Changes to a nanobody against an alphaproteobacterial oxidoreductase domain

The target is the pyridine nucleotide-disulphide oxidoreductase dimerisation domain-containing protein from Alphaproteobacteria, or possibly one domain of it.

Target sequence: MRKKKKFNYYNIPTAVFSYPNYAFVGFSEHEAKKKFTQVEVFKSTFTPLKYSMSKIKSKVFIKLIVSGKQQKIRGIHYIGENAAEIIQGFSVAVVNGLTKKQLDRTLGIHPTSAEEIVTLKNKQY

Starting nanobody sequence: EVQLVESGGGVVQPGGSLRLSCVASRIDYDIELMAWYRQTPGNQRDWLATITDDKIEFYADSVKGRFTVSRDNAKNTVYLQMNSLRPEDTALYYCRDEIDSYWGQGTLVTVSS

Predicted complex (target, then binder):
């Protein structure tokens, strides 16, 4: 029995327990660009607030992938502490076809690293 | 299917340097999130470094300051520059596509007198 990844579980949240921790749900940027039109990618890199005054230089990287005029969410990728728990929560958005506009109307819990997902404003390549 | 091919391994003296390369076999395959790991006999693979398509770099504490990960997106290639090599760095080095979970076959690095 091969890994579930080859069975095309794009709506299944997945965690890679590496250093740094990584989790995702939905499509990669590469896969989305092959499958959808008008793909847009939003990215953010930051140091969690709880580490901002310390020598610990833990970083978080977030990638949000949307497609079409409605900017339907096609993938969310998170690198950093608690990635699996955060992606588990946000997987509901991907599974239910939420749009970027709907995501952006969600108030973030400050101060958390996860609130960045609902405050992403910068379009990237 | 995509294959990742590591190269650049070899035998080097302590204090020496090596540059490893990892290239994806298909030009139309964009490598997004790439990492380097190493493995010594009888042990699990140890994570060393990760690089995003935006060239954001993450390092294990054990190699920070000595190893540098980089990428050339036009060549679909990721590099690991290893400086100040120690006998403890002797291992089989792998690159990995962290999103699609492809592993390379590995390239051997031996650091000995």
């Amino acid at each position: 029995m091969r890994k579930k990844k080859k069975f095309n579980y794009y709506n299944i949240p997945t965690a890679v327990f590496s250093y740094p921790n990584y989790a995702f749900v939905g499509f990669s940027e590469h896969e989305a660009k092959k499958k959808f039109t008008q793909v847009e990618v939003f990215k953010s890199t930051f140091t969690p607030l709880k580490y901002s005054m310390s020598k610990i230089k833990s970083k978080v990287f977030i990638k949000l992938i949307v497609s079409g005029k409605q900017q339907k969410i096609r993938g969310i990728h998170y690198i950093g502490e608690n990635a699996a728990e955060i992606i588990q929560g946000f997987s509901v958005a991907v599974v239910n076809g939420l749009t970027k506009k709907q995501l952006d109307r969600t108030l973030g819990i400050h101060p958390t690293s996860a609130e960045e997902i609902v405050t992403l404003k910068n379009k990237q390549y | 299917e995509v294959q990742l091919v590591e190269s650049g391994g070899g035998v080097v003296q302590p204090g020496g340097s090596l540059r490893l390369s990892c290239v994806a076999s298909r030009i139309d395959y964009d490598i997004e999130l790439m990492a380097w790991y190493r493995q010594t006999p009888g042990n699990q693979r140890d994570w060393l470094a990760t690089i995003t398509d935006d060239k954001i770099e993450f390092y294990a504490d054990s190699v920070k300051g000595r190893f540098t990960v980089s990428r050339d997106n036009a060549k679909n290639t990721v590099y690991l520059q290893m400086n100040s090599l120690r006998p403890e760095d002797t291992a089989l080095y792998y690159c990995r596509d962290e999103i699609d979970s492809y592993w390379g076959q590995g390239t051997l690095v031996t650091v000995s007198s």

Every structure, contact and binding effect described here is computed, and none has been measured. Residues are numbered sequentially along each chain as shown, not by an antibody scheme.

The starting nanobody is the first working design. The first candidate changes E to R at position 32, in CDR1, and D to H at position 54, in CDR2. The side chain of E32 hydrogen-bonds to the backbone of target E29 and H30 and forms a salt bridge with target K63; D54 pairs with target K43. After both changes, the binder is predicted to bind more loosely, and the working design stays. The model settles on no reliable placement, so there are no new contacts to read. Arginine's positive charge probably suits a site beside K63 poorly.

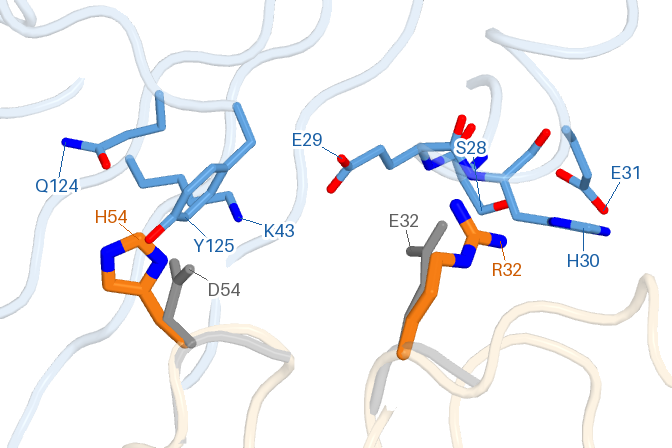
E32R and D54H near target E29, H30 and K43, with the old side chains gray, the new ones orange and the target's residues blue. Here and below, any dashes link polar atoms that lie close in one sampled model; some don't hold up in repeat predictions, and the text doesn't count them.

The next candidate changes E to D at position 32 and D to G at position 54, the same two sites facing E29, H30, K63 and K43. Introduce this pair and what you get is a predicted decline in binding; neither change is kept. The placement is again too uncertain to interpret. Glycine has no side chain to pair with K43, a likely cost, though the two changes cannot be separated.

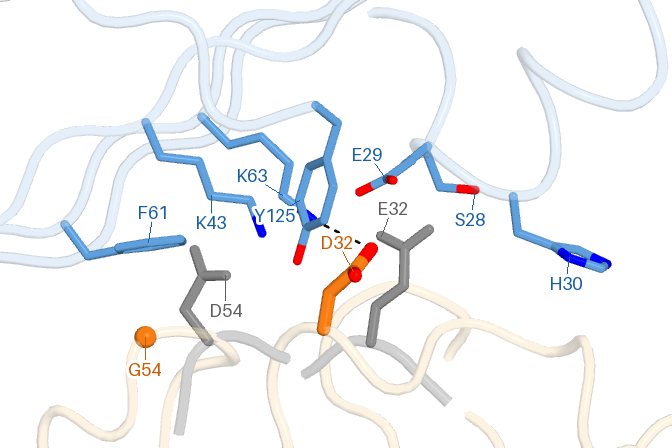
E32D and D54G near target E29, H30, K43 and K63.

Now four changes come together: D to S at position 30 and L to S at position 33, both in CDR1, with D to Q at position 53 and F to P at position 58, both in CDR2. D30 only grazes target H30. L33 lies against target Y22 and I79, D53 forms salt bridges with K43 and K63, and F58 rests on P20, K59 and I79. By the model's reckoning, this candidate is a far weaker binder than the running best, so the working design is unchanged. No dependable pose emerges. The set removes two large nonpolar side chains and two negative charges, which probably hurts, but no single change can be blamed.

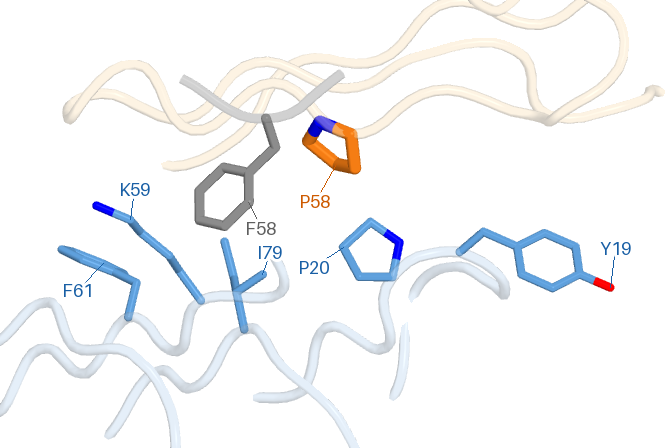
F58P near target P20, K59 and I79.

The next candidate changes D to E at position 54 and F to W at position 58. D54 touches and pairs with K43; F58 covers P20, K59 and I79. After these changes, the binder is predicted to bind much tighter, and both are carried forward. The pose shifts. E54 now pairs with both K43 and K63, though it sits near the like charge of E29, while D53 loses its bridge to K63. W58 keeps F58's contacts, adds K57, and its side chain hydrogen-bonds to the backbone of K59. Tryptophan's larger aromatic surface is a likely contributor, but the two changes arrive together.

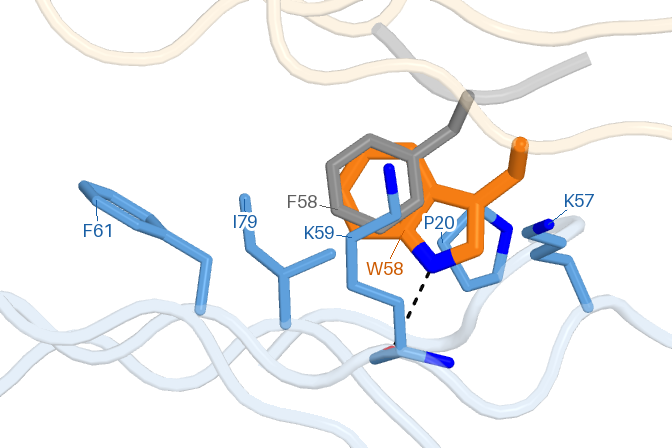
F58W near target P20, K57, K59 and I79.

On this new working design, a candidate changes I to Y at position 31, in CDR1, and E to H at position 54. I31 lies against target Y22 and H77; E54 pairs with K43 and K63. Introduce the two and what you get is no predicted shift in binding, so they are not adopted. Y31 finds no lasting partner on the target. H54 hydrogen-bonds to E29 and K43 and touches F61, while E32 pairs with K63. These replacement contacts may offset what E54 gave up.

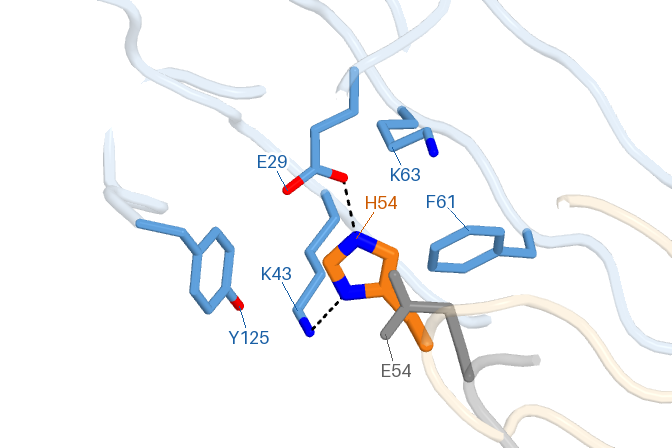
E54H near target E29, K43, F61 and K63.

Attention moves to CDR3, with E to L at position 98 and I to Y at position 99. E98 touches target S18, and I99 touches Y22. By the model's reckoning, this candidate is a stronger binder than the running best, and both changes are kept. In a shifted pose, L98 meets Y22, while Y99 reaches F24, F27, S28, E31 and H77. The side chain of Y99 also hydrogen-bonds to E31 and to the backbone of G26 and S28. A tyrosine, both aromatic and polar, plausibly suits this mixed patch, though L98 may share the effect.

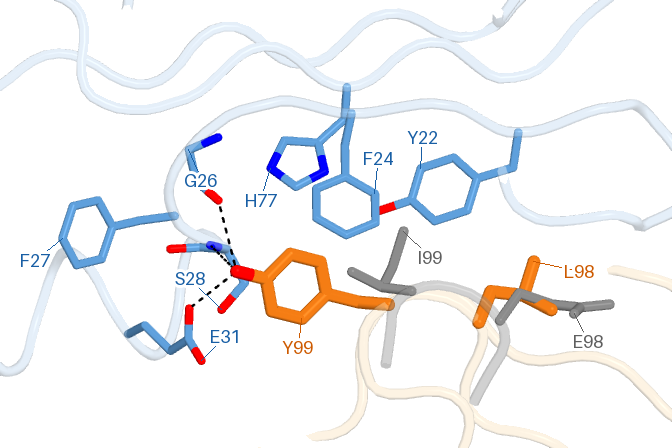
E98L and I99Y near target Y22, F24, F27, S28, E31 and H77.

The next candidate combines D to V at position 30, I to V at position 56, E to T at position 57 and D to R at position 100. D30 touches and hydrogen-bonds to H30; I56, in CDR2, touches T45 and K59; E57 hydrogen-bonds to K59 through its own backbone; D100, in CDR3, sits near the like charge of E31. After these changes, the binder is predicted to bind tighter, and all four join the working design. V30 still touches H30, V56 keeps both neighbours, and T57 keeps its backbone bond. R100 now pairs with E31. Replacing repulsion with attraction there is a likely help, but its share is not isolated.

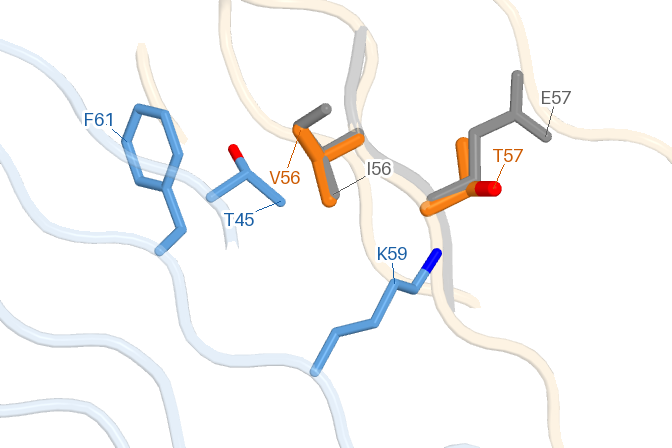
I56V and E57T near target T45, K59 and F61.

Two CDR1 changes follow: D to H at position 28 and V to Q at position 30. D28 hydrogen-bonds to H30 through its backbone, and V30 touches the same target residue. Introduce both and what you get is no predicted shift in binding; the working design stands. H28 keeps the backbone bond and adds one to K34, and Q30 still touches H30. The largely preserved contacts fit the flat result.

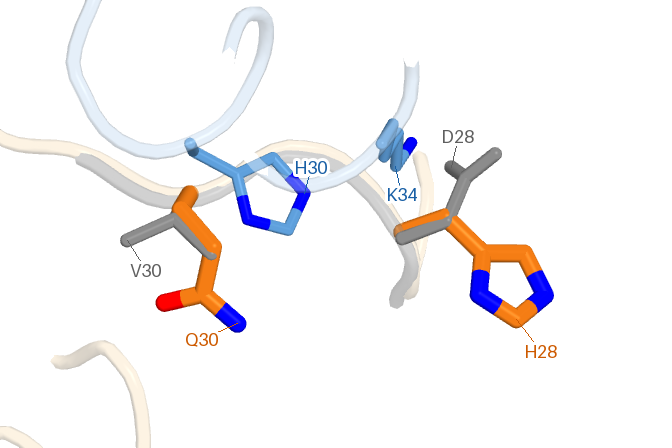
D28H and V30Q near target H30 and K34.

Another candidate changes V to Y at position 30 and D to E at position 53. V30 touches H30; D53 pairs with K43 and K63. By the model's reckoning, this variant is as good a binder as the running best, and it is not carried forward. Y30 still meets H30. E53 keeps K63, loses K43, and gains contact and a hydrogen bond with H30. Retaining the negative charge beside K63 may help explain the tolerance.

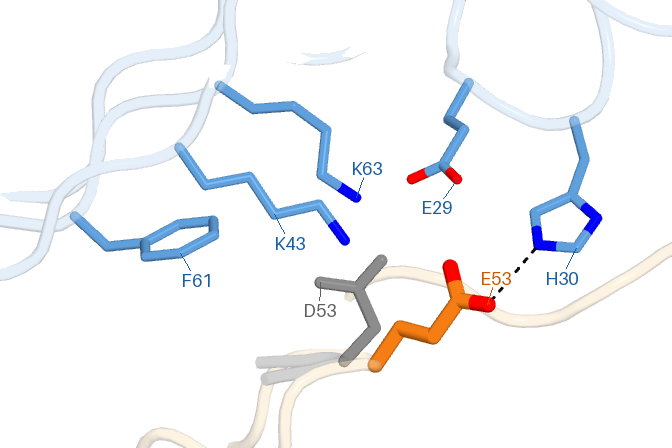
D53E near target E29, H30, K43 and K63.

Returning to CDR3, a candidate changes L to M at position 98 and Y to D at position 99. L98 touches Y22; Y99 holds the patch formed by F24, F27, S28, E31 and H77. After the changes, the binder is predicted to bind more loosely, and the working design remains. M98 still meets Y22, but D99 keeps only a hydrogen bond to Y22. An acid is probably a poor match for a largely aromatic patch that includes the acidic E31.

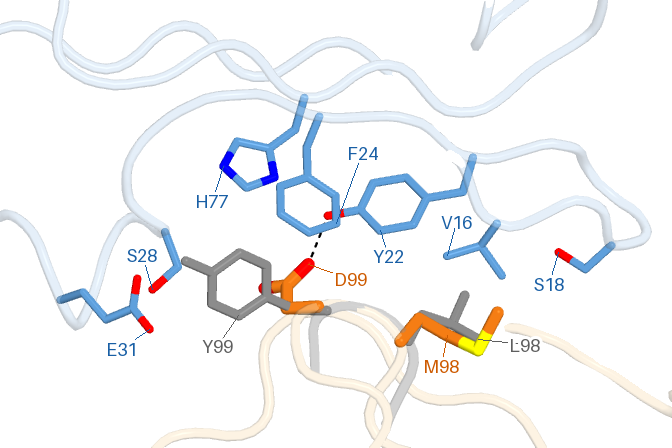
L98M and Y99D near target Y22, F24, S28, E31 and H77.

The next set is T to V at position 52 and D to E at position 53, in CDR2, with R to P at position 96 and Y to N at position 99, in CDR3. T52 touches F61, D53 pairs with K43 and K63, the side chain of R96 hydrogen-bonds to the backbone of F17, and Y99 spans its aromatic and polar patch. Introduce all four and what you get is a predicted decline in binding, so none is kept. V52 adds I79, and E53 keeps both lysines. P96, however, has no stable contact, and N99 reaches only V16 and F24. The lost polar contacts in CDR3 probably matter, though the set hides each share.

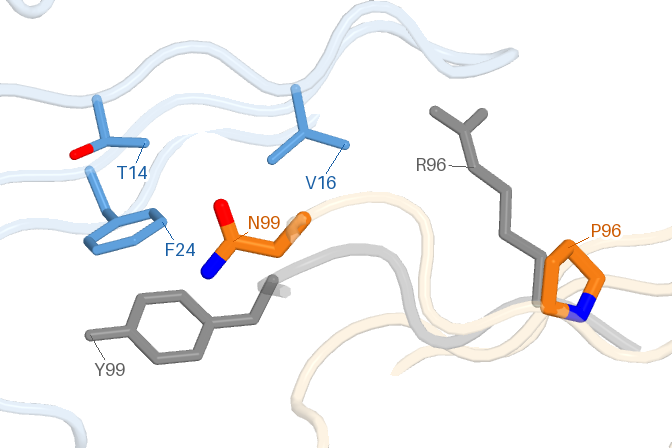
R96P and Y99N near target V16 and F24.

Now E becomes D at position 32 and L becomes W at position 98. E32 hydrogen-bonds to S28 and to the backbone of E29 and H30, and pairs with K63; L98 touches Y22. By the model's reckoning, this candidate is a weaker binder than the running best and is set aside. D32 keeps only the K63 pairing. W98 spreads over V16, S18, P20 and Y22, but W47, in the framework, and T50, in CDR2, lose their hydrogen bonds to the backbone of Y19. The added aromatic contact probably does not repay the lost polar ones.

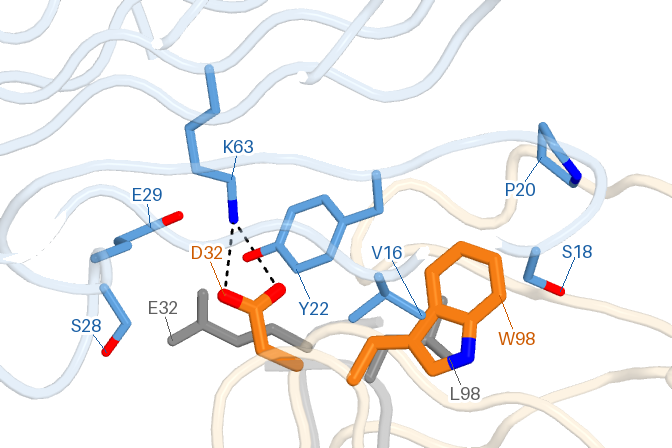
E32D and L98W near target V16, P20, Y22, S28 and K63.

Four changes meet in the next candidate: E to G at position 32, L to F at position 33, E to R at position 54 and T to I at position 57. E32 holds S28, E29, H30 and K63; L33 touches Y22 and I79; E54 pairs with K43 and touches F61; T57 hydrogen-bonds to K59 through its backbone. After these changes, the binder is predicted to bind as before, and the working design is retained. G32 makes no lasting contact, F33 adds F61, and I57 keeps its backbone bond. R54 pairs with E29 but sits near the like charges of K43 and K63. Gains and losses may cancel.

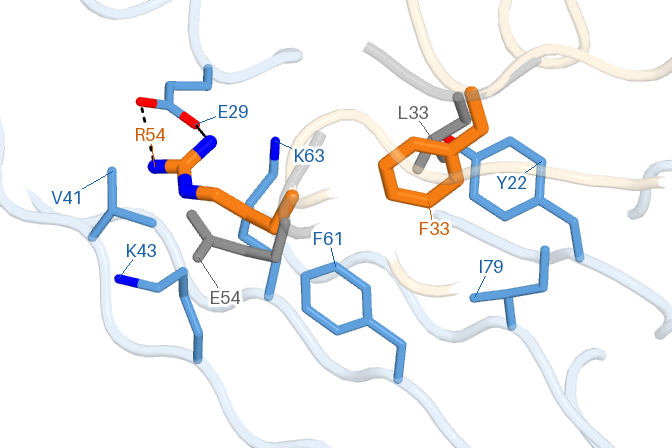
L33F and E54R near target Y22, E29, K43, F61 and I79.

In CDR1, D becomes N at position 28 and L becomes E at position 33. D28 hydrogen-bonds to H30 through its backbone; L33 touches Y22 and I79. Introduce both and what you get is no predicted shift in binding, and neither is adopted. N28 keeps its bond. E33 gives up Y22, touches F61 and I79, and pairs with K63. That opposite-charge pairing may make up for the lost nonpolar contact.

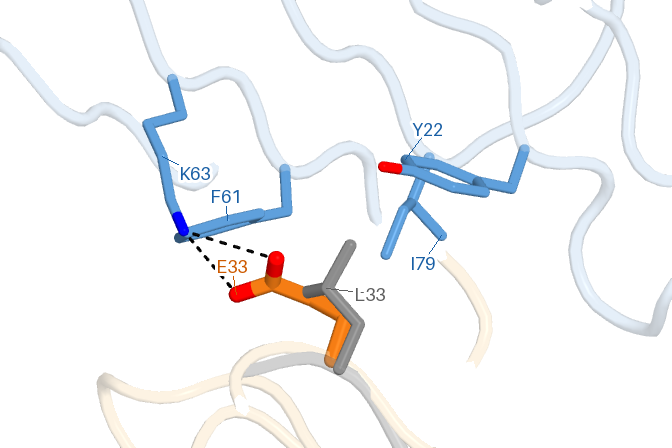
L33E near target Y22, F61, K63 and I79.

The next candidate changes E to D at position 54 and L to E at position 98. E54 pairs with K43 and touches F61; L98 touches Y22. By the model's reckoning, it is a far weaker binder than the running best, so it is not adopted. D54 keeps K43 but loses F61, and E98 still touches Y22. Elsewhere, E32 loses its hydrogen bond to the backbone of E29, and D28 loses its bond to H30. These contacts do not fully explain so large a drop.

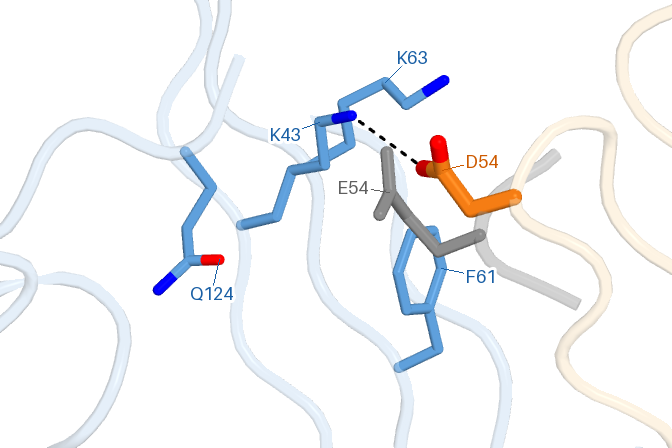
E54D near target K43, F61 and K63.

Two more CDR3 changes are Y to T at position 99 and S to G at position 101. Y99 covers the F24, F27, S28, E31 and H77 patch; S101 makes only slight contact with V16. After them, the binder is predicted to bind as before, and the working design is kept. T99 hydrogen-bonds to Y22 and also touches F24, while G101 contacts nothing lasting. L33 gains F61 and R100 gains Y10, which may compensate for the lost tyrosine contacts.

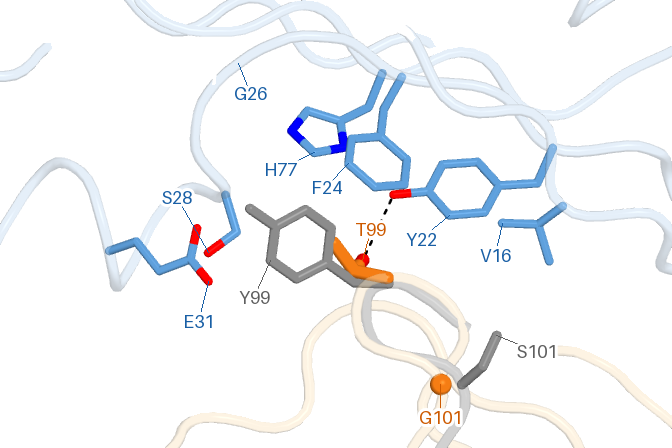
Y99T and S101G near target V16, Y22, F24, S28, E31 and H77.

A further candidate changes E to R at position 32 and W to Y at position 58. E32 hydrogen-bonds with S28, E29 and H30 and pairs with K63; W58 covers P20, K59, F61 and I79 and hydrogen-bonds to the backbone of K59. Introduce both and what you get is a large predicted decline in binding; the working design is unchanged. R32 has only a faint contact with H30. Y58 keeps its bond to K59 but loses F61, and D53 loses its pairing with K43. Placing a positive charge near K63 is a likely part of the cost.

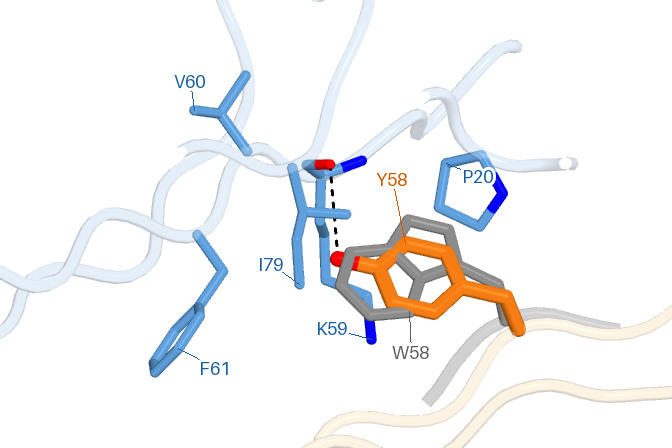
W58Y near target P20, K59, F61 and I79.

That was the last trial. The overall best is the working design completed by V30, V56, T57 and R100, which also carries E54, W58, L98 and Y99. It is predicted to bind far better than the starting nanobody, and the model places it with confidence.

Final nanobody sequence: EVQLVESGGGVVQPGGSLRLSCVASRIDYVIELMAWYRQTPGNQRDWLATITDEKVTWYADSVKGRFTVSRDNAKNTVYLQMNSLRPEDTALYYCRDLYRSYWGQGTLVTVSS

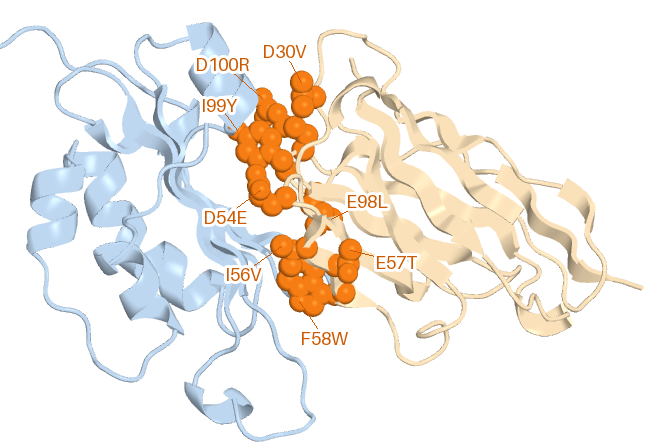
The whole final complex, with the target pale blue, the binder pale orange and the side chains that differ from the start shown as orange spheres.

The predictions favor a broad aromatic side chain at binder position 58, over target P20, K59, F61 and I79. Tryptophan arrives in a much better candidate, while proline and tyrosine appear in much worse ones, always alongside other changes. At position 32, glutamate is the safest choice: both arginine and both aspartate candidates fare worse, although glycine is tolerated within a larger set. Acids at 53 and 54 suit the lysines K43 and K63, but histidine and arginine at 54 each appear in a candidate that holds level, so an acid there is not strictly required.

In CDR3, tyrosine at 99 suits the mixed patch from F24 to H77. Aspartate and asparagine accompany declines, yet threonine holds level. Leucine at 98 is favored against Y22, with methionine, tryptophan and glutamate all appearing in weaker candidates. Arginine at 100 complements E31, though its own effect is never isolated.

Positions 28 and 30 look forgiving, and 33 accepts phenylalanine or glutamate, while serine there appears only in a much worse set. What to avoid, on these predictions, is positive charge at 32, an acid at 99, and the loss of broad aromatic cover at 58.